Mutational analysis of a minibinder against IL1825

The target is IL1825, a YcgL domain-containing protein from Idiomarina loihiensis. Its site spans strands and adjoining loops, where hydrophobic side chains lie among arginines and accessible backbone groups.

Target sequence: MLCDVYRSSKKADTYLYLPHGNEFTDVPDVLLGQFGRAEKVLTINLANREQLARLTVEKLQQHLHNDGFYLQLPPKREELQVNVNK

Starting minibinder, 91 residues: NNLSPEELLGLSSEILVIMVGEEDDAKRFMRIVAKMSEEQVDRLARKIVYGIVKYKINAEEVYSMIRKNINSRKAKLFLELVEKYVKLANQ

In silico complex, binder last:
């Protein structure tokens, strides 16, 4: 399975993953508006690997199957998240 | 595809380590590295190492992929800096 990765023009370090060849029709319009112009930066062959940086290929495939896309937001430090909750 | 040096440097550490994990993507990556200034190569090496450390990527696999695609003096500098900064990060 091939997967296309797009960089957001509006949000830093924000990426959208879609099955290769898919249109953005499964992506909510509100999300696309916040995402801005989508620039394709990479095509991943998911058959060649089991893991990516933050998540496994299996987890990515679950998102693509369930939602038609996966939105990757900037990572948050776990310590910072705990501090915010205090 | 035709990312400029600054466009490549603008990608997150997460995407950068994914790119060097597959040979065809690594080849394209290293073609862009060949066009960089030494300052840009240093910035890129630091971003790659941050990604290696943060996401616990196998550094030896990254070195191997870079070595396979050495195409310039800048590529050799890039490998040298990545190895150096990984070593420093592990101290």
């Amino acid at each position: 399975m091939l997967c296309d990765v797009y960089r957001s023009s509006k949000k830093a370090d924000t990426y959208l993953y879609l099955p290769h060849g898919n249109e953005f029709t499964d992506v909510p319009d509100v999300l696309l508006g916040q995402f801005g112009r989508a620039e394709k930066v990479l095509t991943i062959n998911l058959a060649n690997r089991e893991q990516l940086a933050r998540l496994t290929v299996e987890k990515l495939q679950q998102h693509l199957h369930n939602d038609g896309f996966y939105l990757q937001l900037p990572p948050k430090r776990e310590e910072l998240q705990v501090n915010v909750n205090k | 595809n035709n990312l400029s040096p600054e466009e490549l440097l603008g990608l997150s550490s997460e995407i950068l380590v994914i790119m060097v994990g597959e040979e065809d993507d690594a080849k394209r990556f290293m073609r862009i590295v060949a066009k960089m200034s030494e300052e840009q190569v240093d910035r890129l090496a630091r971003k790659i190492v941050y990604g290696i450390v943060k996401y616990k990527i196998n550094a030896e696999e990254v070195y191997s992929m870079i070595r396979k695609n050495i195409n310039s003096r800048k590529a050799k500098l890039f490998l040298e800096l990545v190895e150096k900064y990984v070593k420093l990060a592990n101290q």

In the starting complex, binder I15, I18 and M19 in helix 2 cover target Y15, L42, I44, L52 and A53, while binder E14 forms a salt bridge with target R54. All structures and binding changes here are computed predictions, not measurements. Each design is made from, and compared with, the best so far, called the incumbent.

1. In the prediction, I18→E appears to boost binding. The isoleucine lies against target L42, I44, L52 and A53. Glutamate gives up much of that packing but adds hydrogen bonds to target Y17 and the backbone of A53, while binder E22 gains contacts with target I44 and N45. Satisfying polar groups at the edge of this hydrophobic patch may outweigh the lost packing. E18 is carried forward.

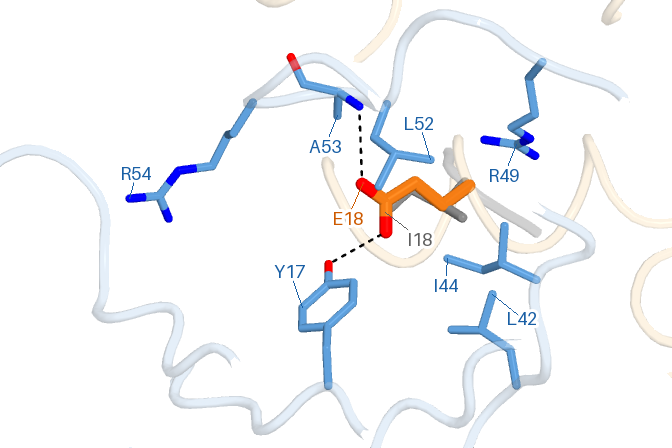
I18→E beside target Y17, I44, R49 and A53, with the old side chain gray, the new one orange and target residues blue. Throughout, dashed lines are the polar contacts of just the one model drawn; some don't hold up in repeat predictions, and the text doesn't count them.

2. E22→D is predicted to be far worse than the incumbent. From the loop after helix 2, E22 rests on target I44, hydrogen-bonds to the N45 backbone and forms a salt bridge with R49. With aspartate, the complex cannot be placed reliably. Since charge is unchanged, the shorter reach is the likely cause. E22 stays.

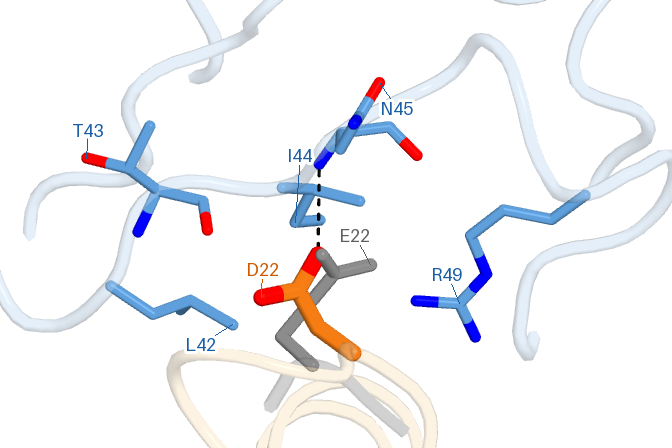
E22→D near target I44, N45 and R49.

3. Variant L3→N/E18→I is modelled as affinity-preserving. Binder loop residue 3 loses only a marginal contact with target E39. Isoleucine at 18 trades the glutamate's side-chain hydrogen bonds for renewed packing on target I44 and L52. The tie suggests that either chemistry can serve here, although the two mutations cannot be separated. Neither is kept.

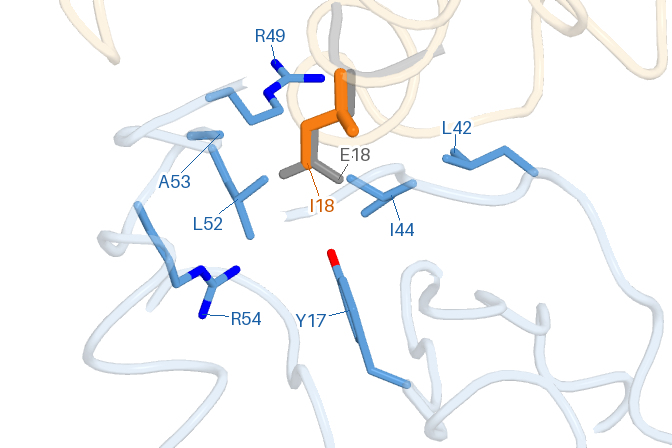
E18→I among target Y17, I44, L52 and A53.

4. If we introduce V17→L/E22→D, looser binding is expected. Binder residue 17, in helix 2, only grazes the target in either form. D22 holds the hydrogen bond to the target N45 backbone but lacks the I44 packing and R49 salt bridge, again suggesting that length matters. The contacts do not explain why the loss is milder than with E22→D alone. The incumbent stands.

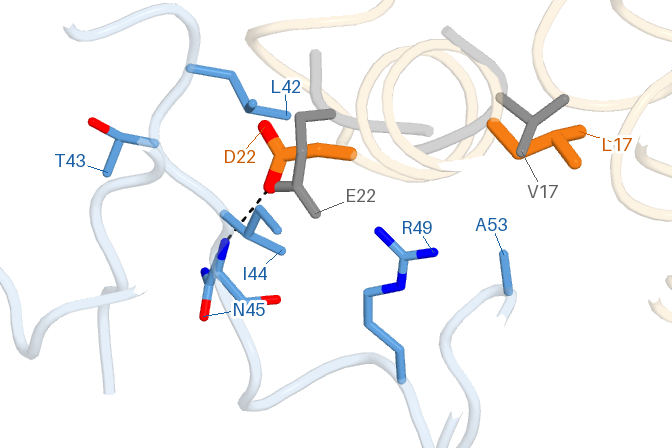
V17→L/E22→D with target I44, N45, R49 and A53.

5. Under G21→L, predicted affinity holds steady. At this end of helix 2, leucine merely brushes target R49, as glycine does. Nearby, binder E18 loses its hydrogen bond to target Y17 but gains a salt bridge with R49, among other shifts that may cancel out. G21 is retained.

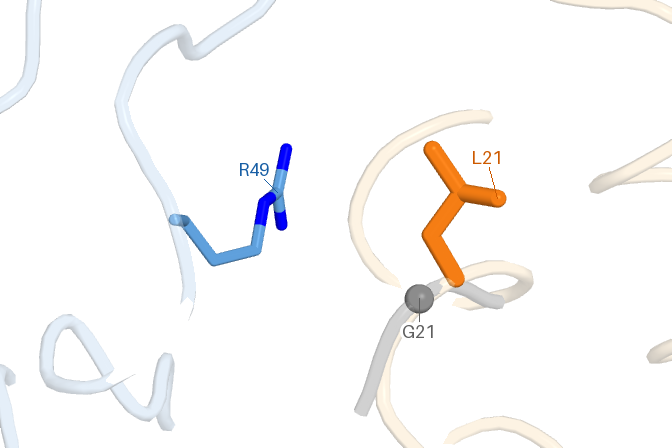
G21→L next to target R49.

6. R28→M appears to compromise predicted binding severely. R28, in helix 3, hydrogen-bonds to the backbone of target V41, and the methionine variant yields no dependable binding geometry. Methionine is long but has no side-chain donor, so the loss probably reflects a missing anchor on the target strand. R28 stays.

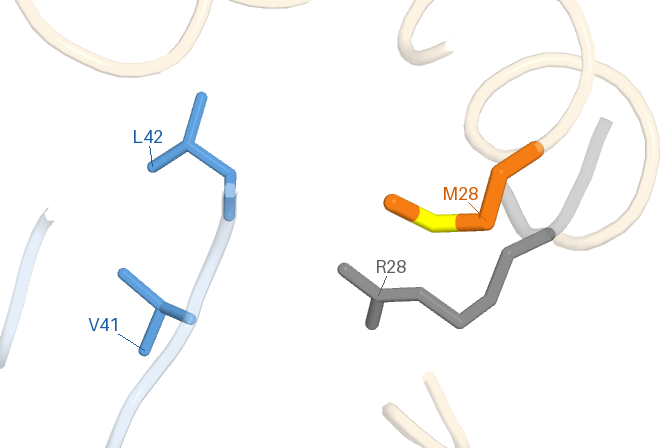
R28→M beside target V41 and L42.

7. D25→G is computed to be far better than the incumbent. The aspartate, also in helix 3, touches target L42 and hydrogen-bonds to the T43 backbone, whereas glycine makes no lasting contact. However, binder E18 now packs against target I44 and L52 while keeping its hydrogen bonds, and binder E14 regains target A53. Removing a charged group beside a hydrophobic patch may let helix 2 settle more closely. G25 is carried forward.

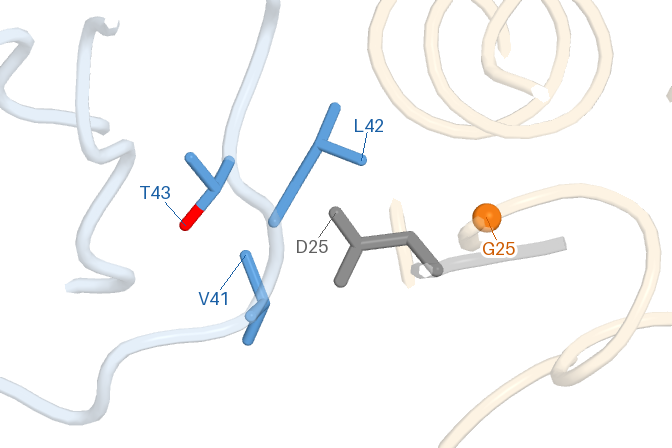
D25→G opposite target V41, L42 and T43.

8. Variant R46→T/L88→N is modelled as slightly affinity-enhancing. Both positions face the target's C-terminal tail. In helix 4, threonine replaces the arginine's contact with target N85 by packing on V84 and K86 and a hydrogen bond to K86. In helix 6, asparagine turns a glancing contact into packing and a hydrogen bond to the target N85 backbone. Binder D42 also gains a salt bridge with target K86. This design alone cannot apportion the small gain, and both mutations are kept.

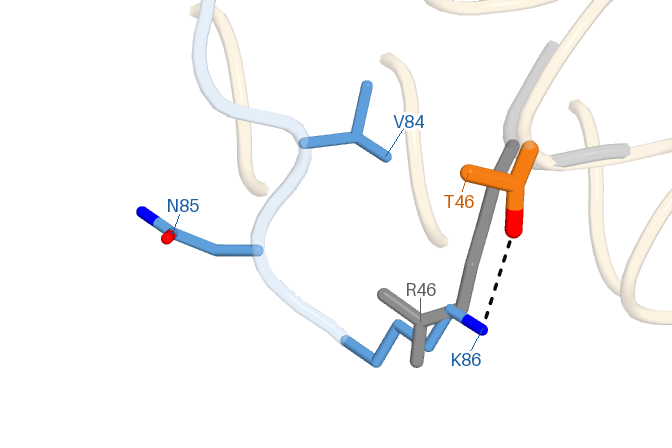
R46→T alongside target V84, N85 and K86.

9. With V49→L/Y85→E, much looser binding is expected. Binder residue 49, in helix 4, shifts from target V84 to V82. In helix 6, Y85 lies against target V84 and K86, but glutamate finds no stable partner despite the nearby lysine. Losing the aromatic surface, enlarging residue 49, or both may unsettle the tail. Neither mutation is kept.

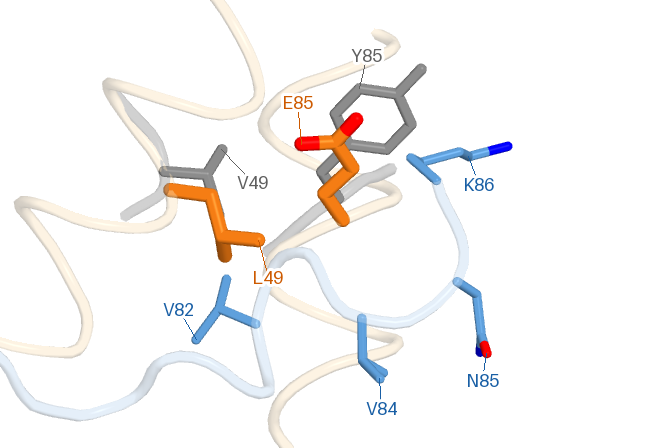
V49→L/Y85→E with target V82, V84 and K86.

10. Under E18→I/N88→E, predicted affinity falls sharply. Isoleucine adds contact with target L42 but forfeits the hydrogen bonds to Y17 and A53. Glutamate at 88 lets go of target N85, and the salt bridge from binder D42 to target K86 disappears. Since E18→I is tolerated in design 3, position 88 is the likelier cause, though it is not isolated here. The incumbent stands.

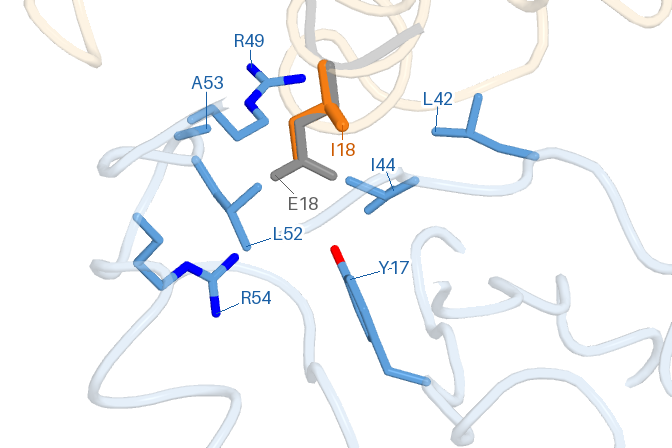
E18→I near target Y17, L42, I44 and A53.

11. In the model, N88→L appears to compromise binding greatly. Leucine has no amide to bond with the target N85 backbone and makes no persistent contact. Binder D42 and T46 also lose interactions with the tail. This single reversion points to N88 as a polar anchor, at least alongside T46, and N88 stays.

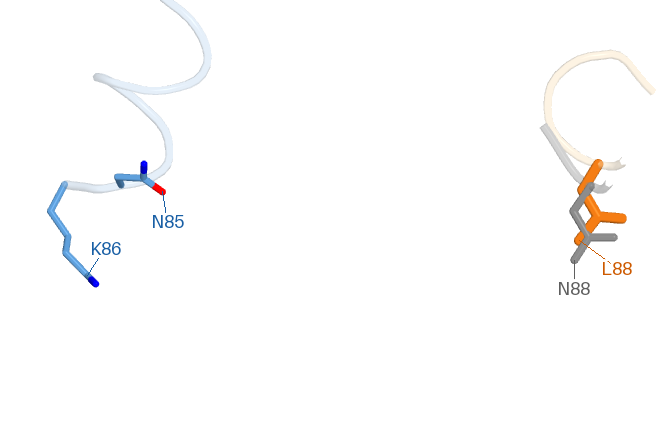
N88→L beside target N85 and K86.

12. K54→N is predicted to be about equivalent to the incumbent. The helix 4 lysine lies along target E78 and V82, while asparagine only skims E78 and L80. Binder D42 and T46 lose the same tail contacts as in design 11, suggesting that these are dispensable while N88 holds target N85. New packing of binder V49 on target V82 may also compensate. K54 is retained.

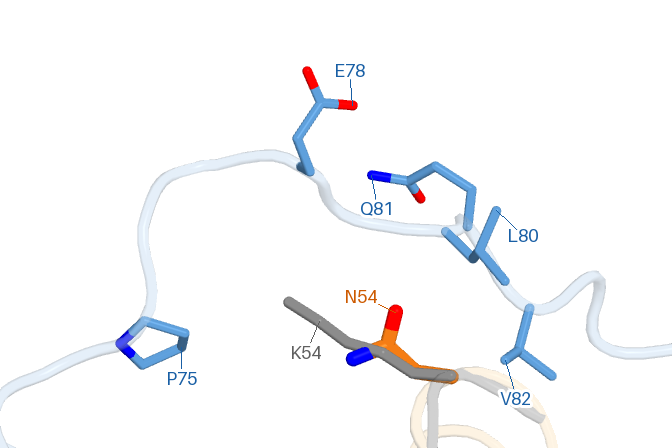
K54→N near target E78, L80 and V82.

13. Variant T46→R is modelled as affinity-preserving. Arginine gives up the threonine's packing and its hydrogen bond to target K86, leaving faint contact with V84 and N85. Binder N88 meanwhile gains packing and a hydrogen bond to the backbone of target V84. Together with design 11, this suggests that N88 matters more than T46. The incumbent is unchanged.

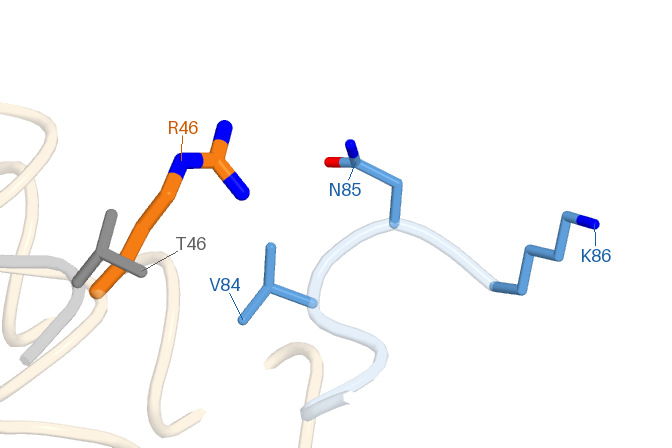
T46→R facing target V84, N85 and K86.

14. If we introduce K54→E, much looser binding is predicted. Glutamate still touches target E78 but now places negative charge beside negative charge, and it lacks the lysine's contact with target V82. Because neutral asparagine is tolerated, repulsion is a better explanation than loss of the lysine itself. K54 stays.

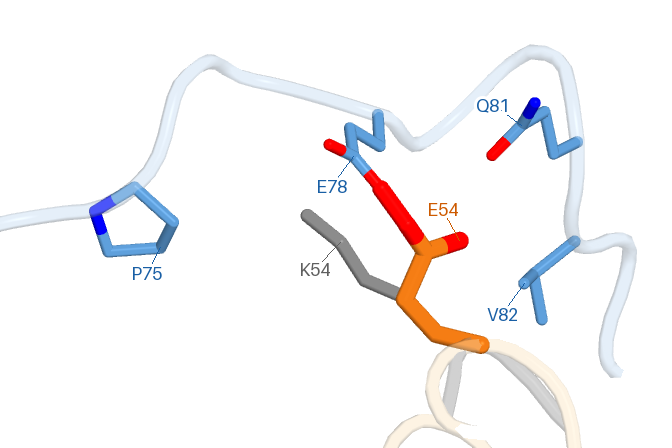
K54→E beside target E78 and V82.

The best overall is design 8, which carries I18→E/D25→G/R46→T/L88→N. It is predicted to bind far better than the starting minibinder, with a confidently modelled interface.

Final sequence: NNLSPEELLGLSSEILVEMVGEEDGAKRFMRIVAKMSEEQVDRLATKIVYGIVKYKINAEEVYSMIRKNINSRKAKLFLELVEKYVKNANQ

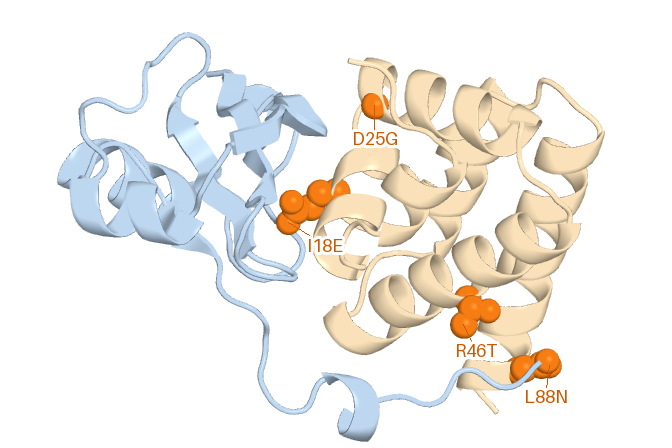
The final complex, with the target pale blue, the binder pale orange and side chains that differ from the start as orange spheres.

Against this target, the predictions favor a binder that covers the hydrophobic patch and hydrogen-bonds to the backbone around it. They favor glutamate at binder position 22, long enough to reach target I44 and R49, and arginine at 28 for the target V41 backbone. Glutamate at 18 combines packing with hydrogen bonds, though its advantage over isoleucine is not seen in every background. At 25, glycine is much preferred to aspartate.

Along the target's tail, the predictions favor asparagine at binder position 88 and keeping the V49 and Y85 pair, while position 46 accepts threonine or arginine. They disfavor shortening E22, replacing the hydrogen-bonding side chains at 28 or 88 with hydrophobic ones, and placing an acid at 54 beside target E78.